# Reshaping a minibinder for ribosomal protein uL11m

The surface this binder covers on uL11m, a large ribosomal subunit protein from green plants, runs from a helical patch to neighbouring strands and loops rich in lysine and arginine. The binder is a helical miniprotein of 80 residues. All structures and binding effects here are model predictions, not experimental findings.

Target sequence: MSTSGKLLQSSIKLIVPAGGAKPAPPVGPAIGQAGLNLMQFCKDFNARTEKYVPETPMRCQIRAFRDKSYEFTVKTPRTSWFIKRCAGVEKSSQQPGHKVQGVITLKHVYHIAAVKQADQPNMSLRAWCESILAQCKSMGIAVVRDEAAAKAFPRDGSMPAAGS

Starting binder: GFSEEELDEVADKLEKIINELFSSEEYEKAIKKQDKEILEKAREKFEKYLKKYKKNKDKDALAKAFDLREDLLDELAEAQ

Predicted structure:
């Protein structure tokens, strides 16, 4: 909550693992550079993210004020993280050409969209679903109707015709 | 996988989403000059990567544009 009595000094964006904020890079330099209390931030962040699965890469925006106080907001991980997790693609190397990197289902798309809409409610659930479908295409992730289709989907790098 | 034509459509959809957000009531309600400047700088960064994709068909630039879209959404939410 910003008030009329506080002047924003800087805004910091970090990805911080849930429950895992430590006074080490990347948190340490970012918080220390802003002149904020590093130990206090780590305790506050870890307490606020206690309810999430540990090590989930939460997006964090920190507003540092000139009086050395701060506020921060915790947002869900990037959409790309959810897509990779659902497809099981975390550290795969990129293959030559236009190969499919993984497969997710429409149910996955709806679940991700629901989570992201909670962060940004000014986009409808449909708009989030459409955006996630587009992002999957950009990542080489195929989207199929259900788990049976996902299980049957070839992983040889070919992209099936529409309606696969 | 996806053809250049399919990825071009994805890039166009992404661009349209961002343009609509910057003409939205949420943007108009970002009333502080400082917040507006932050949003415009974030938009310029997003547009740089989208343009890089359009010129070079660089898939990494398109992936970066999607990440920057989420940064823009965060800034809009914080400007409220």
């Amino acid at each position: 909550m910003s008030t009329s009595g506080k002047l924003l000094q800087s805004s910091i964006k970090l990805i911080v693992p849930a429950g895992g904020a430590k006074p080490a890079p990347p948190v340490g330099p970012a918080i220390g550079q802003a002149g904020l209390n590093l130990m206090q931030f780590c305790k506050d962040f870890n307490a606020r993210t206690e309810k999430y699965v540990p090590e989930t890469p939460m997006r964090c925006q920190i507003r540092a004020f000139r009086d050395k106080s701060y506020e921060f907001t915790v947002k869900t991980p990037r959409t790309s993280w959810f897509i990779k997790r659902c497809a099981g693609v975390e550290k795969s190397s990129q293959q030559p050409g236009h190969k499919v990197q993984g497969v997710i289902t429409l149910k996955h798309v709806y679940h991700i969209a629901a989570v992201k809409q909670a962060d940004q409610p000014n986009m409808s659930l449909r708009a989030w679903c459409e955006s996630i479908l587009a992002q999957c295409k950009s990542m080489g992730i195929a989207v199929v109707r259900d788990e049976a289709a996902a299980k049957a989907f070839p992983r040889d790098g070919s992209m099936p015709a529409a309606g696969s | 996988g996806f053809s250049e034509e399919e990825l071009d459509e994805v890039a166009d959809k992404l661009e349209k989403i961002i343009n609509e957000l910057f003409s939205s009531e949420e943007y108009e309600k970002a009333i502080k000059k400082q917040d507006k400047e932050i949003l415009e700088k974030a938009r310029e960064k997003f547009e740089k990567y989208l343009k890089k994709y359009k010129k070079n068909k660089d898939k990494d630039a398109l992936a970066k544009a999607f990440d920057l879209r989420e940064d823009l959404l965060d800034e809009l939410a914080e400007a409220q």

Each variant is made from the running best, initially the starting binder, and compared with it. Swaps always refer to binder residues.

## The basic surface and the helical patch

Do Q34M and D71Y give better predicted affinity than the starting binder has? No, about equal affinity, so neither is kept. Loop position 34 has no steady target contact either way. On binder helix 4, Y71 packs against target K13 but gives up a salt bridge to target R78. Binder D67 takes up a bridge to that arginine, which may compensate.

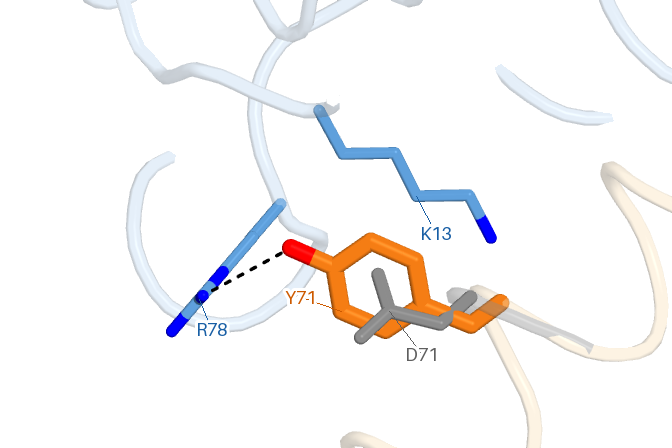
D71Y beside target K13 and R78, with the old side chain gray, the new one orange and target residues blue. Each close-up shows one of several predicted models, with close polar atoms joined by dashes; only those that persist from model to model count as bonds in the text.

What is the predicted binding consequence of F2L with L62S? Decline, and both are dropped. Binder F2 rests against target K137, G140 and M159, and binder L62 against target S138. The variant cannot be placed reliably, so lost packing from the smaller side chains is only a plausible explanation.

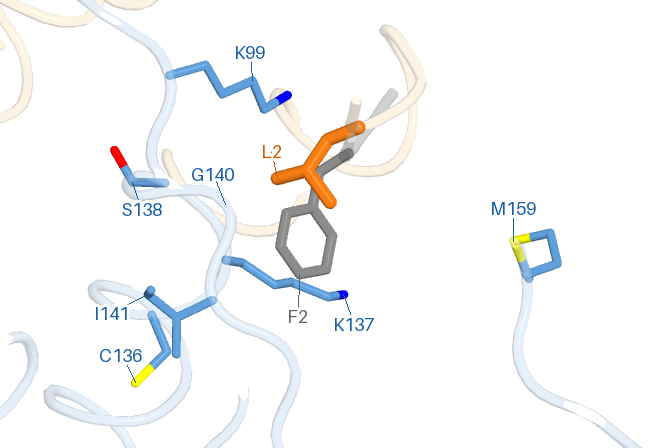
F2L near target K137, G140 and M159.

Is F2Y with K59R positive, negative or null for predicted affinity? Positive, most likely, and this becomes the running best. In the binder's opening loop, Y2 keeps the ring's contacts, adds packing on target I141 and hydrogen-bonds to its backbone. Binder position 59 only grazes the target before and after, so the new hydroxyl is the likelier cause, though the swaps are not tested separately.

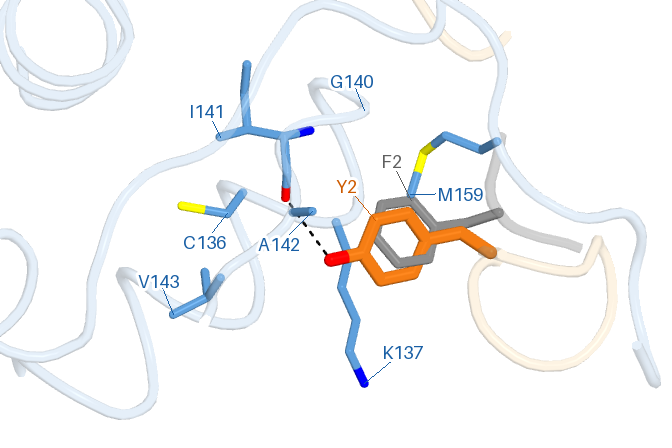
F2Y among target K137, G140, I141 and M159.

## Along binder helix 4

Are G1I, F66T and E78W together expected to strengthen, weaken or preserve binding? They weaken it, by this estimate, and are discarded. Binder I1 gains packing on target A142. T66 hydrogen-bonds to target S138 but loses the ring's packing there and on A134, while W78 trades a salt bridge with target R63 for packing on R63, E71 and T73. Either loss could outweigh the gains.

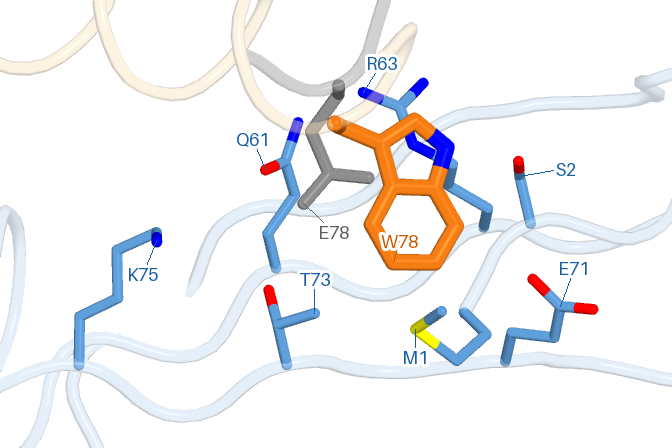
E78W beside target R63, E71 and T73.

Is modelled binding preserved, improved or reduced following E70L and E78M? Greatly reduced, so the running best stands. Binder E70 hydrogen-bonds to the side chain and backbone of target T79 and pairs with target K116, while binder E78 pairs with target R63. No dependable pose emerges, but neither hydrophobic replacement could supply those bonds.

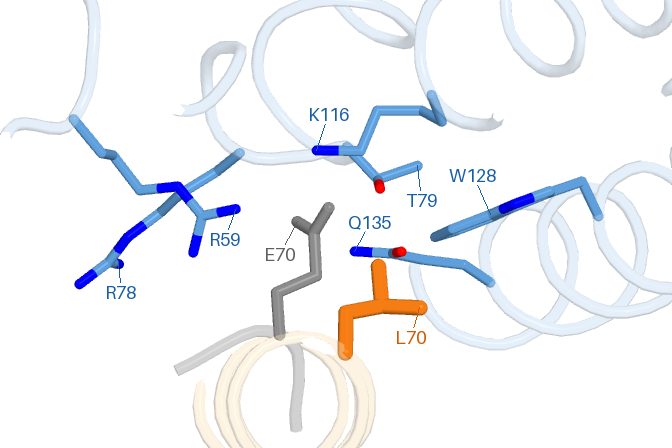
E70L near target R59, T79, K116 and W128.

Do A63K, L73M and A77Q give better predicted affinity than the running best has? Yes, better affinity, and all three carry forward. These positions previously make little or no contact. Now K63 packs against target S138 and M139, M73 settles against target Q120, M123 and W128, and Q77 hydrogen-bonds to target K75. Longer, flexible side chains appear to close gaps, though the credit cannot be divided.

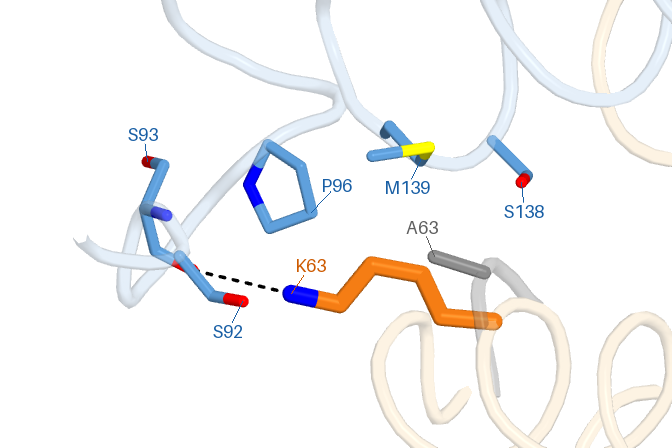
A63K beside target S138 and M139.

What verdict describes the computed effect of F66S on binding? Decline, and a steep one, so F66 stays. Like threonine, serine hydrogen-bonds to target S138 and still touches Q135, but loses the packing on A134 and S138. This lone swap suggests that a small polar group cannot replace a broad ring lying on the target helix.

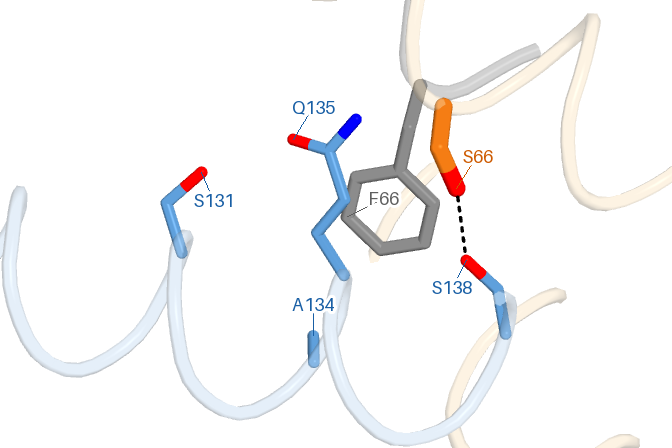
F66S against target A134, Q135 and S138.

## Facing the target's strands

How does D35E rate for predicted affinity: positive, negative or null? Strongly negative, most likely, and it is rejected. On binder helix 3, D35 forms a salt bridge with target R63, whereas E35 finds no lasting partner. Binder Q34 also stops packing against target L8. Since the charge is unchanged, side-chain length seems to matter here.

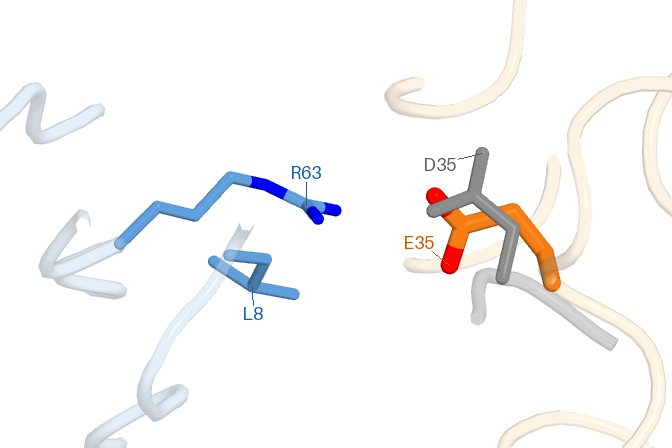
D35E near target L8 and R63.

At a best estimate, do Q34L and D74S strengthen, weaken or preserve binding? They are predicted to weaken it sharply, and neither is retained. In the running best, Q34 touches target L8 and hydrogen-bonds to its backbone, while D74 pairs with target K13, R59 and K75 and bonds to Q120. The variant's placement is uncertain. Removing an acid from that basic cluster is probably costly, but Q34L may contribute.

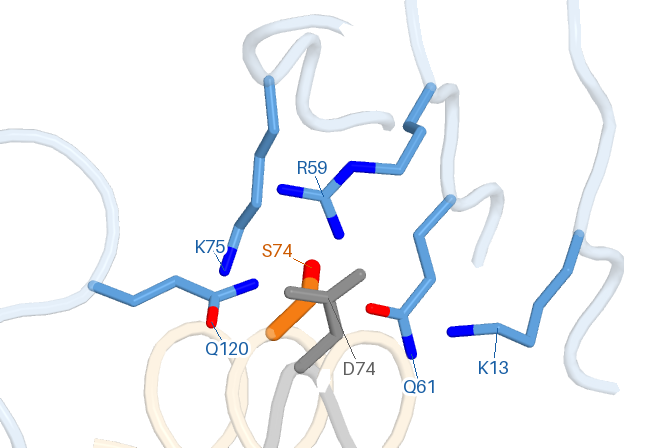
D74S, with the variant laid onto the earlier design's pose, among target K13, R59, K75 and Q120.

## Around the interface rim

Following L76V, is predicted binding preserved, improved or reduced? Improved, and V76 joins the running best. Neither side chain at this helix 4 position steadily touches the target. Elsewhere, binder K13 gains packing on target E130, while binder L7 and Q34 lose packing. These shifts do not clearly explain the gain.

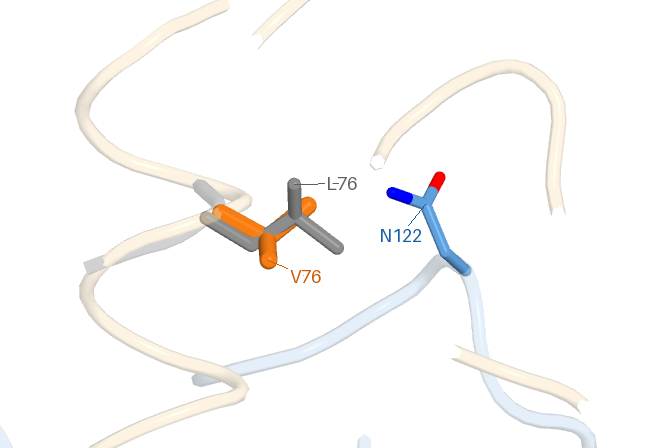
L76V near target N122.

Does K29R give better modelled affinity than the running best has? No, about equal affinity, so K29 remains. Both residues are positively charged, and neither holds a target contact from binder helix 2. Binder K13 loses its packing on target E130 at no apparent cost.

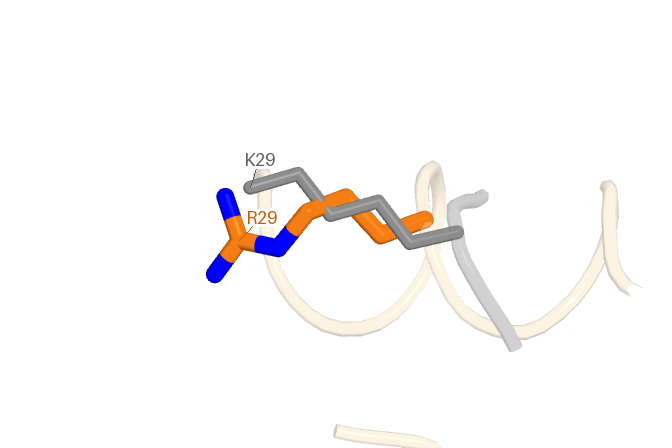
K29R, with no target residue close enough to draw.

What do A42G, E75D and E78N do to predicted binding? Decline, so the variant is set aside. D75 keeps the bonds to target K13 and Q61. N78 loses a salt bridge to target K75 but hydrogen-bonds to Q61 and T73. Binder position 42 has no steady target contact, though glycine there could loosen helix 3.

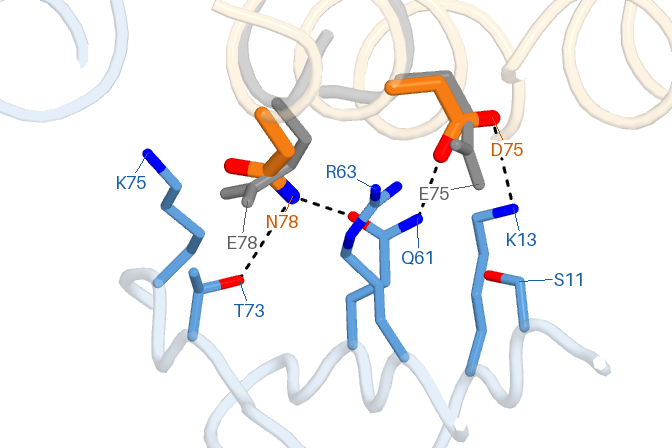
E78N and E75D beside target K13, Q61, T73 and K75.

Are Q34W and L72I together positive, negative or null for computed affinity? Negative, most likely, and both are dropped. Binder Q34 only brushes target K6 and L8, whereas W34 lies against target R63. Binder position 72 stays out of steady contact, and binder Q77 loses its bond to target K75. The bulky ring may shift the fit, or branched isoleucine may suit helix 4 less well.

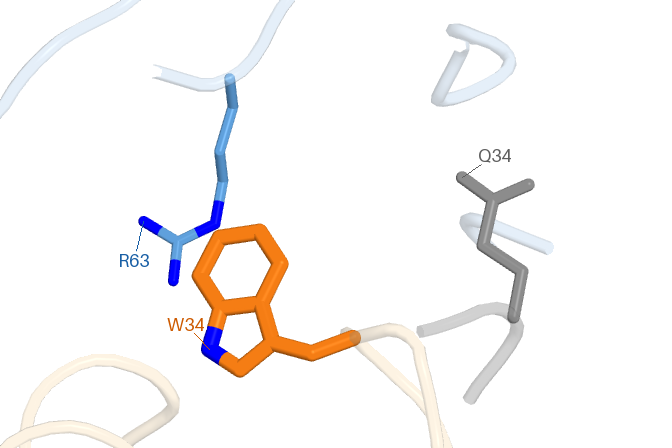
Q34W beside target R63, with the old binder laid onto the new pose.

## The polar face of binder helix 4

Are E75D and E78N on their own expected to strengthen, weaken or preserve binding? They strengthen it, by this estimate, and both carry forward. D75 retains the salt bridge to target K13 and the hydrogen bond to Q61. N78 hydrogen-bonds to target Q61, giving up links to R63, T73 and K75, while binder Q34 regains its hold on target L8. The shorter side chains may let the binder seat better. The earlier variant with this pair differs only by A42G, which points to the glycine as the cause of that decline.

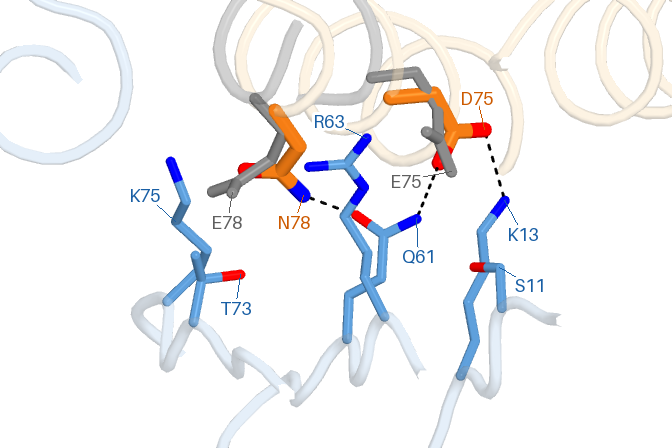
E78N and E75D near target K13, Q61, R63 and K75.

Is predicted binding preserved, improved or reduced following K13Y and E70T? Greatly reduced, and neither is kept. Binder K13, on helix 1, touches target E130. Binder E70 now pairs with target R59 and K116, hydrogen-bonds to T79 and rests against W128. The variant has no trustworthy pose. Short, neutral threonine probably cannot maintain that network, although K13Y may share the blame.

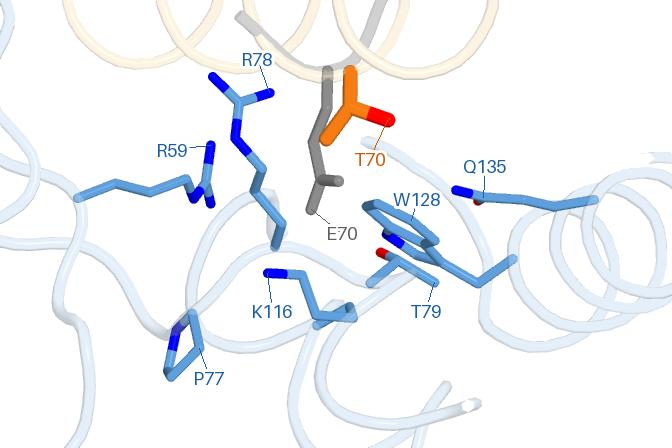
E70T, with the variant laid onto the earlier design's pose, near target R59, T79, K116 and W128.

Do K63E and E70K give better predicted affinity than the running best has? No, far poorer affinity, so both are rejected. The swaps reverse the charges of binder K63, which lies against target S138 and M139, and of binder E70. The new contacts cannot be assigned with confidence, but lysine at 70 would plausibly be repelled by target R59 and K116.

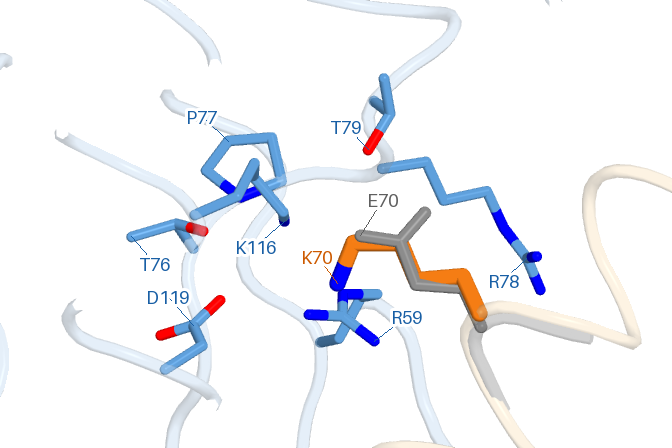
E70K, with the variant laid onto the earlier design's pose, near target R59, T79 and K116.

## The interface as a whole

The overall best design carries F2Y, K59R, A63K, L73M, E75D, L76V, A77Q and E78N. It is predicted to bind far better than the starting binder, and its interface is modelled with confidence.

Final binder: GYSEEELDEVADKLEKIINELFSSEEYEKAIKKQDKEILEKAREKFEKYLKKYKKNKDRDALKKAFDLREDLMDDVQNAQ

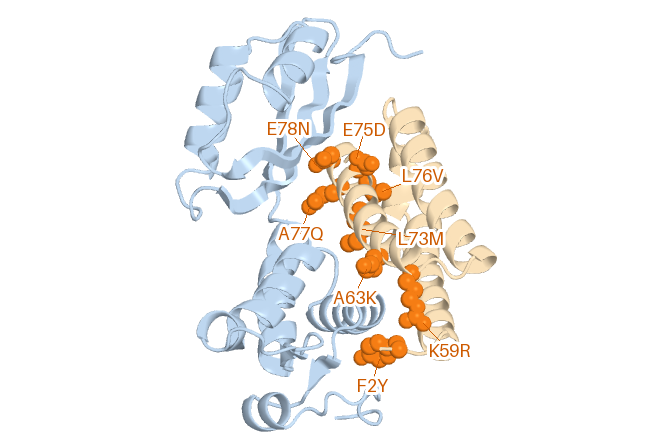
The final complex, with the target pale blue, the binder pale orange and side chains that differ from the start as orange spheres.

What does this target want from a binder? The predictions favor an interface carried by binder helix 4, combining packing with well-placed acids. For packing, they favor an aromatic ring at 66 against target A134, Q135 and S138, and tyrosine at 2, reaching the backbone of target I141. The longer K63, M73 and Q77 are favored as a group.

Facing the basic surface, they favor glutamate at binder position 70, aspartate at 35 and probably 74, and the shorter D75 and N78 as a pair. Valine at 76 helps without steady contact.

They disfavor small polar residues at 66, lengthening the acid at 35 and glycine at 42. Every variant that replaces E70 also fares far worse, although each carries a second swap.